User: The target is a helix-hairpin-helix DNA-binding motif class 1 domain-containing protein from Gammaproteobacteria, with this sequence: MFKHIVMAVALMFAAFTAQAADTIDINQADEQVLASELVGIGPTKAKAIVKHREEHGPFRNADELTEVSGIGEKTVEKIRDKLSFSDESK
The starting binder is a nanobody: EVQLQASGGGLVQAGGSLRLSCAASRSLSDFKSEGWYRQAPGKQRELVASIRRDGSTDYPDSVKGRFAISRDNAENTVYLQMNSLKPEDTAVYYCNTITFRGRAFWGQGTQVTVSS

A model of the two together, with the target as the first chain:
Amino acid sequence: MFKHIVMAVALMFAAFTAQAADTIDINQADEQVLASELVGIGPTKAKAIVKHREEHGPFRNADELTEVSGIGEKTVEKIRDKLSFSDESK
Amino acid sequence: EVQLQASGGGLVQAGGSLRLSCAASRSLSDFKSEGWYRQAPGKQRELVASIRRDGSTDYPDSVKGRFAISRDNAENTVYLQMNSLKPEDTAVYYCNTITFRGRAFWGQGTQVTVSS
């Protein structure tokens, strides 16, 4: 008699997971992903980003991108919200 | 596309333990690594645990010895065991996966509150 209200609520809860936004991990993304996904970052700047993280270690925040030649604060502002920063160092 | 569902947060007294779970909508073998991050109000999101495809793990000094990440490939689930919790561990906790090409997918946050 009683019954399926509890089951329906449980199923509805399981079906409504919020979808989190995806990001580009600046320390893991290859040159092609960097150049295609980040506004203001072309092939040359993408190569420079990869070279910088190989030589100086992972970026810790978006502001550190200004240490890469050709990347200024204006570019960083445009892409900041699309980035994430894993710890890729050994 | 992958969906991540984090759960297990809550209110706990200092010195207590919690176990967080992050269930993935597809095989974890498709990803380079998984991680747990936390963000306290007014602070930057920070890594608290990562696990690579080969099973190696990394932790910052602030949680090393207290937190343990593990992965169950059969259940497509990543866990974070949090022991000896302190009030400064209070934050929203997020899990993520990172693809081999460097795209990261994030679960929704789960609140952990540690009372003194």
């Amino acid at each position: 008699m009683f019954k399926h209200i509890v089951m329906a609520v449980a199923l509805m809860f399981a079906a409504f997971t919020a979808q989190a936004a995806d990001t580009i991990d600046i320390n893991q993304a290859d040159e092609q992903v960097l150049a295609s996904e980040l506004v203001g970052i072309g092939p040359t700047k993408a190569k420079a980003i990869v070279k910088h993280r190989e030589e100086h270690g992972p970026f810790r925040n978006a502001d550190e991108l200004t240490e890469v030649s050709g990347i200024g604060e204006k570019t960083v502002e445009k892409i900041r919200d699309k980035l994430s920063f894993s710890d890729e160092s050994k | 596309e992958v969906q991540l569902q984090a759960s297990g947060g809550g209110l706990v007294q200092a010195g207590g333990s919690l176990r967080l779970s992050c269930a993935a909508s597809r095989s974890l073998s498709d990803f380079k690594s998984e991680g747990w991050y936390r963000q306290a109000p007014g602070k930057q999101r920070e890594l608290v645990a990562s696990i690579r495809r080969d099973g190696s793990t990394d932790y910052p000094d602030s949680v090393k010895g207290r937190f343990a990440i593990s992965r169950d490939n059969a259940e497509n689930t990543v866990y974070l065991q949090m022991n000896s919790l302190k009030p400064e561990d209070t934050a929203v906790y997020y899990c993520n996966t990172i693809t081999f090409r460097g795209r990261a997918f994030w679960g929704q946050g789960t609140q952990v509150t540690v009372s003194s």
Where do they meet?

Reply: With each chain numbered sequentially, the nanobody's CDR3 runs along target residues D22 to D25 and reaches a helix carrying Q32, V33 and E37. CDR2 and the framework face an acidic loop at target D87 and E88. All structures and effects here are computed predictions, and none has been confirmed by experiment.

User: Each trial changes the running best, initially the starting nanobody. What does R103D do in CDR3?

Reply: It is expected to hurt badly. R103 forms salt bridges with target D22 and E37 and rests against I24, whereas the variant has no reliable placement. Aspartate probably turns attraction to those two acids into repulsion.

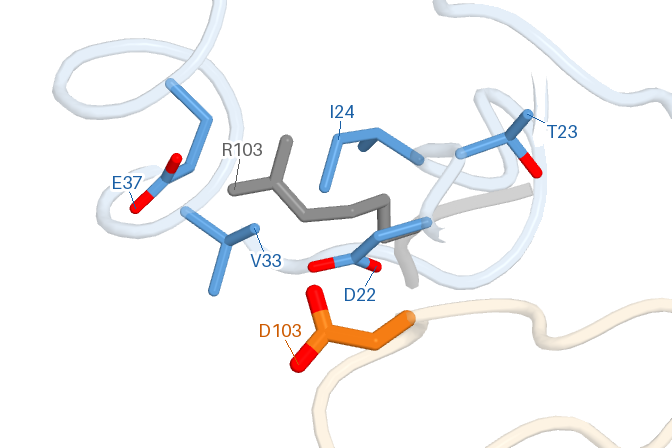
R103D near target D22, I24 and E37, with the old side chain gray, the new one orange and target residues blue. These views use one predicted model apiece and draw its polar contacts as dashes; the description keeps to bonds found in a majority of the models.

User: What about R52E with A104N?

Reply: The pair is predicted to be strongly deleterious, leaving the pose uncertain. In CDR2, R52 pairs with target E88, which glutamate would likely repel. In CDR3, A104 makes a backbone hydrogen bond to target T23, where asparagine may fit poorly. Either could be responsible.

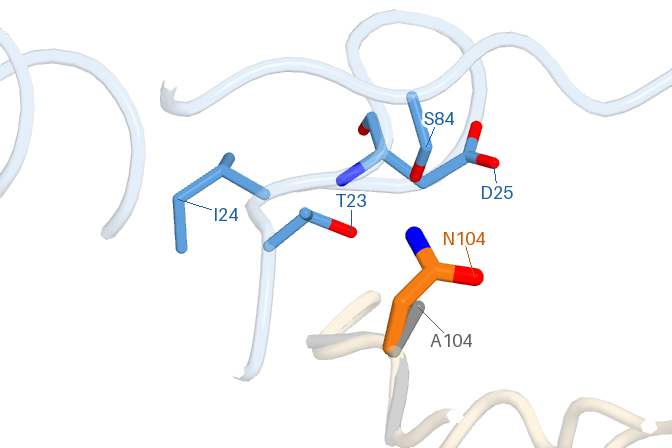
A104N overlaid on the earlier pose, beside target T23, I24 and D25.

User: And R101V with G102Y, both in CDR3?

Reply: These are expected to hurt greatly, and no convincing complex emerges. R101 bridges to target D30, hydrogen-bonds to Q32 and touches V33; valine cannot supply the polar contacts. G102 bonds to target D25 backbone to backbone, perhaps too closely to accommodate a ring.

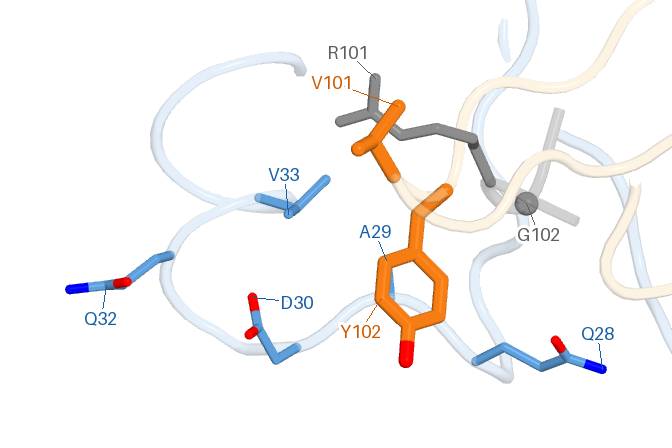
R101V and G102Y near target D30, Q32 and V33.

User: How do R101G and G102E fare?

Reply: They are predicted to be highly deleterious, with no settled pose. Glycine removes the side chain that reaches target D30, while glutamate plausibly puts unwelcome negative charge near target D25.

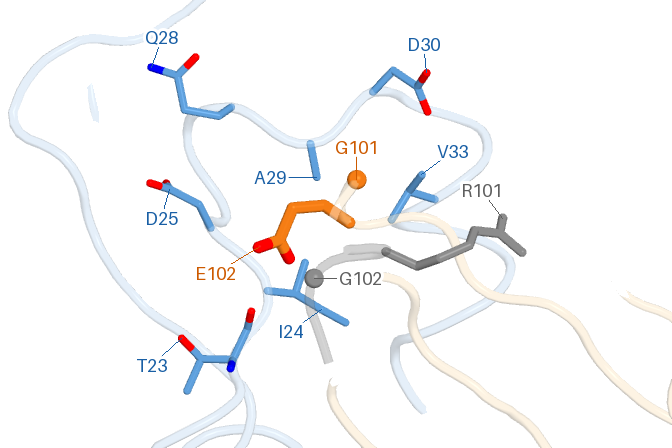
R101G and G102E near target D25, D30 and V33.

User: What happens with F100R and F105K in CDR3?

Reply: They are expected to help greatly, and become the running best. F105 only leans against target D22; lysine keeps that contact and adds a salt bridge, while binder R103 gives up its own bridge to D22. Binder I98 also gains contact with target D25, and R101 a backbone bond to D30. Position 100 has no consistent partner before or after, so lysine is the likelier contributor, though it is not isolated.

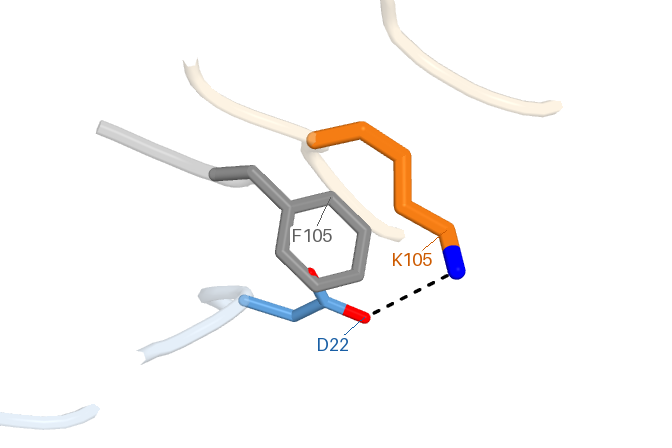
F105K beside target D22.

User: Next, E34M, D54S and K105F?

Reply: The set is predicted to be strongly deleterious. Positions 34 in CDR1 and 54 in CDR2 make no lasting target contact in either form. F105 still touches target D22, but the salt bridge passes back to binder R103, and I98 loses target D25. That suggests lysine matters, although the other swaps could act indirectly.

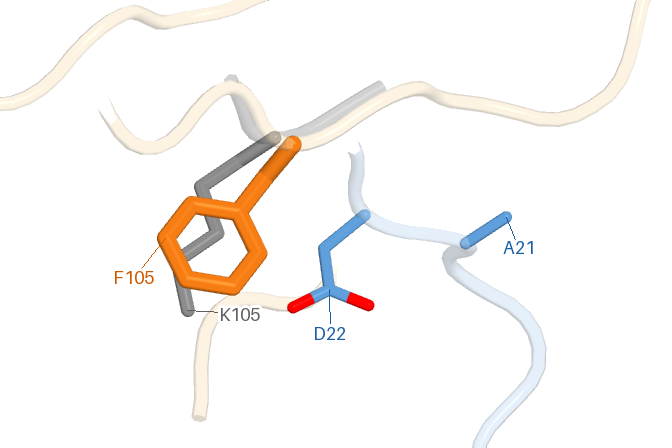
K105F beside target A21 and D22.

User: What do G102E and A104I do?

Reply: They are expected to hurt severely, and the binder's position becomes unclear. The original residues bond through their backbones to target D25 and T23, so larger side chains may disturb this close pairing.

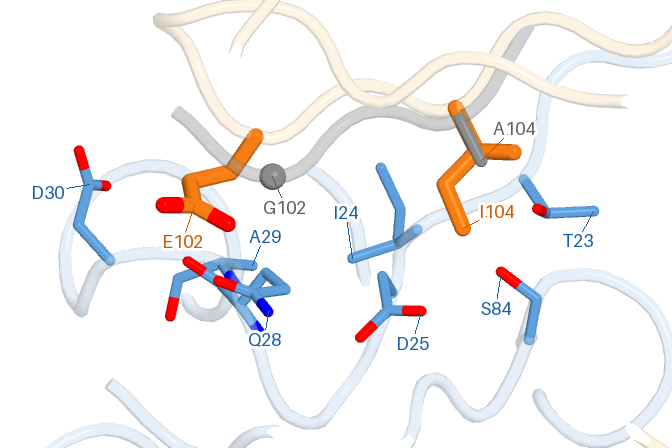
G102E and A104I overlaid on the earlier pose, near target T23 and D25.

User: How about D58Y in CDR2?

Reply: This is predicted to be beneficial, and is carried forward. D58 sits near target D87, like charge against like. Tyrosine lies against D87 instead, presumably replacing repulsion with useful contact. In the framework, L47 also gains target S86, and W106 gains A20 and D22.

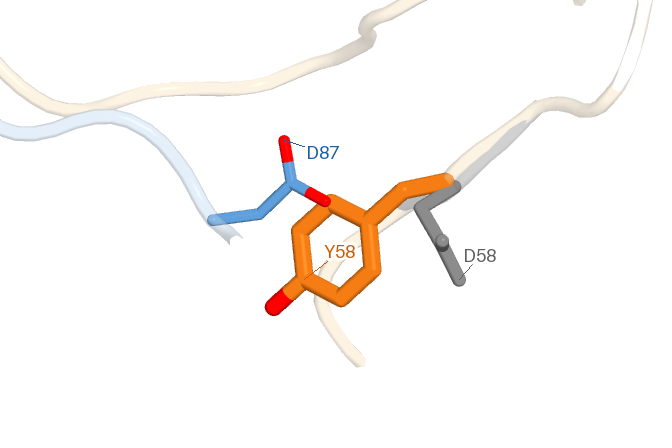
D58Y beside target D87, with the old binder overlaid on the new pose.

User: And R52N, A104N and K105R together?

Reply: They are expected to hurt substantially, with no dependable pose. R52 now bridges to both target D87 and E88, which neutral asparagine cannot do. A104N may disturb the pairing with target T23. K105R keeps the charge facing target D22, but its own effect is hidden.

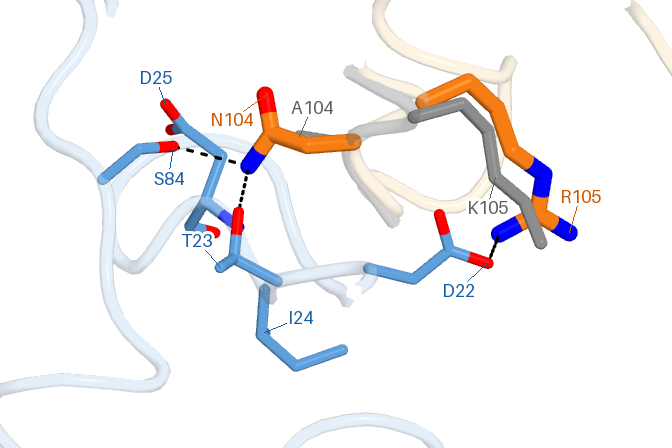
A104N and K105R near target D22, T23 and S84.

User: What of R101H, R103W and A104Y?

Reply: The trio is predicted to be very deleterious, and the docking is unresolved. Rings replace the arginines that pair with target D30 and E37 and flank V33, as well as the alanine opposite target T23. Lost charge and added bulk are both plausible causes.

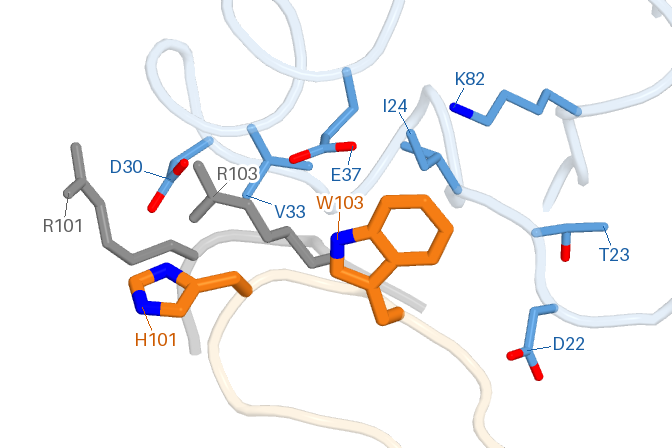
R101H and R103W near target D30, V33 and E37.

User: R101Y with A104L?

Reply: This pair is expected to hurt heavily, giving no trustworthy arrangement. Tyrosine can hydrogen-bond but cannot replace the salt bridge to target D30, and leucine may crowd the backbone bond to target T23.

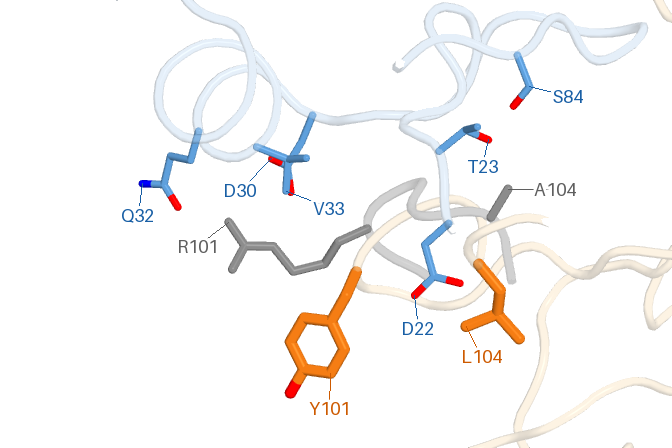
R101Y and A104L overlaid on the earlier pose, near target T23, D30 and Q32.

User: What does I98F do alone?

Reply: It is predicted to be strongly deleterious. This CDR3 isoleucine nestles against target D25 and Q28, and with phenylalanine the complex is poorly defined. Both are hydrophobic, so size or shape is the probable difficulty.

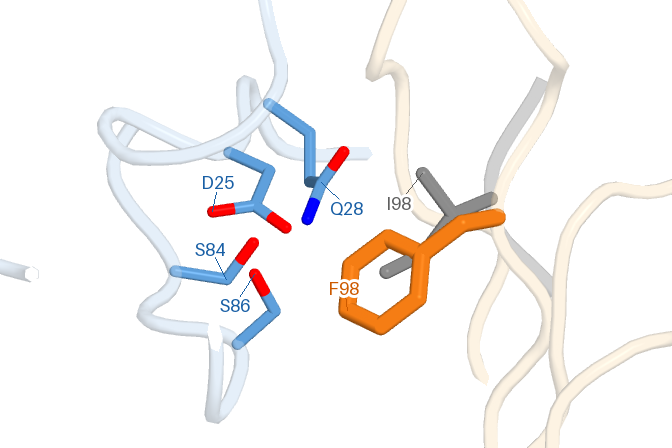
I98F near target D25, Q28 and S84.

User: How about S50P, R101F and R103G?

Reply: They are expected to hurt a great deal, leaving no clear binding mode. Proline removes the CDR2 hydroxyl at a position that hydrogen-bonds to target D87, and may distort the backbone. The other swaps remove the charges paired with target D30 and E37.

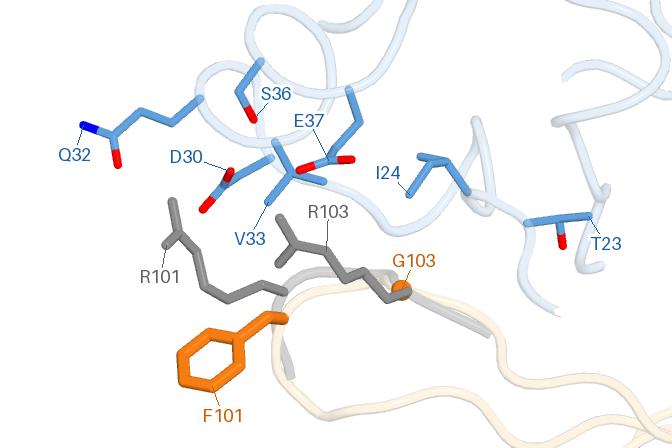
R101F and R103G near target D30, V33 and E37.

User: And I98Y with G102I?

Reply: The combination is predicted to be highly deleterious, and its placement is doubtful. Both original residues contact target D25, and both replacements are larger. Tyrosine may share phenylalanine's difficulty at 98, though G102I could also contribute.

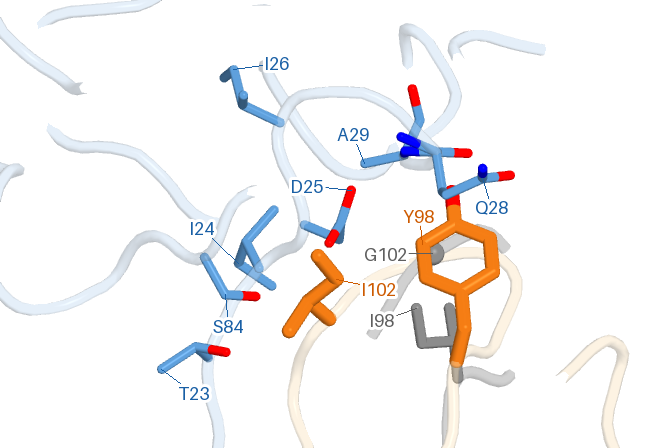
I98Y and G102I overlaid on the earlier pose, near target D25 and Q28.

User: What follows from R52Y, R101H and A104N?

Reply: They are expected to hurt severely, without a credible pose. Tyrosine and mostly neutral histidine are unlikely to replace the salt bridges to target D87, E88 and D30, and the alanine opposite target T23 changes too.

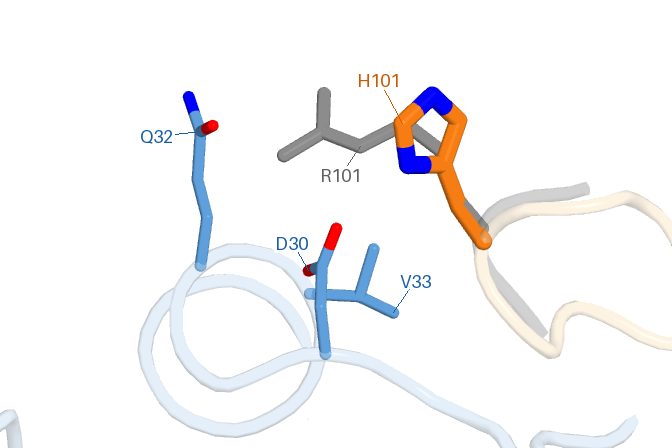
R101H near target D30, Q32 and V33.

User: What about R52Y, R101S and G102N?

Reply: These are predicted to be markedly deleterious, with the pose undetermined. The same two arginines go, and the glycine bonded to target D25 gains a side chain. Polarity alone may be a poor substitute for positive charge here.

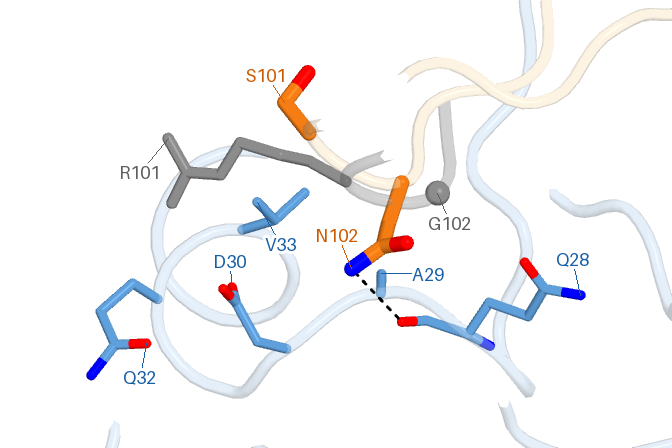
R101S and G102N near target Q28, D30 and Q32.

User: How do K32R, R52K and G102M fare?

Reply: They are expected to hurt greatly, and no firm pose results. Binder K32, in CDR1, hydrogen-bonds to target Q28, and R52 pairs with target D87 and E88. Both swaps preserve charge, so suspicion falls on methionine opposite target D25, though it is not tested alone.

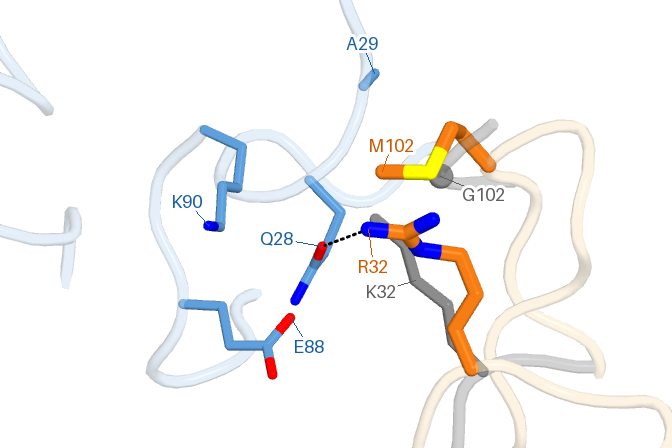
K32R and G102M near target Q28, A29 and K90.

User: And K32D, R52K and T99D?

Reply: They are predicted to be beneficial, and give the new running best. Binder D32 trades the hydrogen bond to target Q28 for a salt bridge with target K90. In CDR3, position 99 goes from no regular contact to grazing K90, and R100 gains a hydrogen bond to K90 involving the backbone. K52 keeps the bridge to target D87 and touches E88 without bridging to it, while binder R101 loses its backbone bond to target D30. Matching K90 with negative charge plausibly outweighs the losses, but no single swap can be credited.

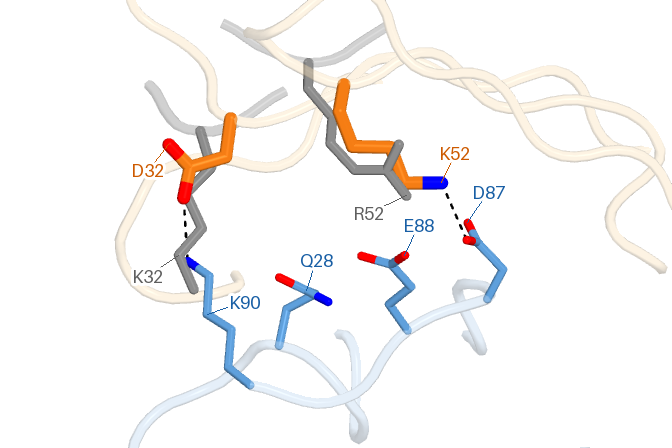
K32D and R52K near target Q28, D87, E88 and K90.

User: Which design is best overall?

Reply: The one carrying K32D, R52K, D58Y, T99D, F100R and F105K. Its interface is predicted with confidence, and it is expected to be far better than the start: EVQLQASGGGLVQAGGSLRLSCAASRSLSDFDSEGWYRQAPGKQRELVASIKRDGSTYYPDSVKGRFAISRDNAENTVYLQMNSLKPEDTAVYYCNTIDRRGRAKWGQGTQVTVSS

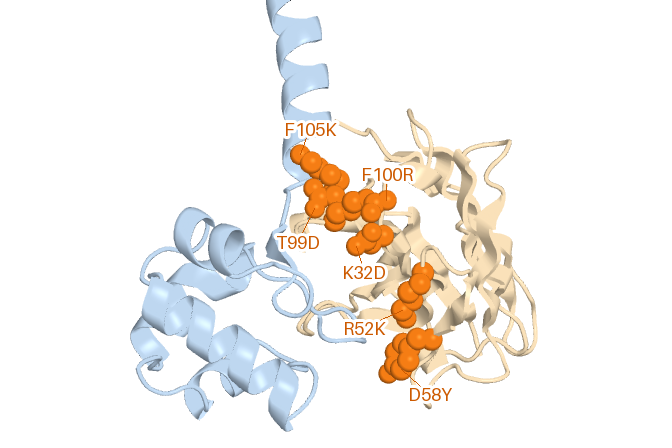
The final complex, with the target pale blue, the binder pale orange and side chains that differ from the start as orange spheres.

User: So what does this target want from a binder?

Reply: The predictions favor positive side chains facing its acids: binder R101 at target D30, R103 at E37, K105 at D22, and lysine or arginine at 52 by D87 and E88. Near target D87 they also favor tyrosine over aspartate at 58, alongside S50 and L47. Target K90 is the exception, and appears to suit an acid at binder 32.

They favor keeping G102 and A104 small for backbone pairing with target D25 and T23, with I98 against D25 and Q28 and W106 bonded to T23. They disfavor aspartate at 103 and an aromatic ring at 98. Replacing R101 or enlarging 102 or 104 also looks risky, though those swaps only ever appear in combination with others.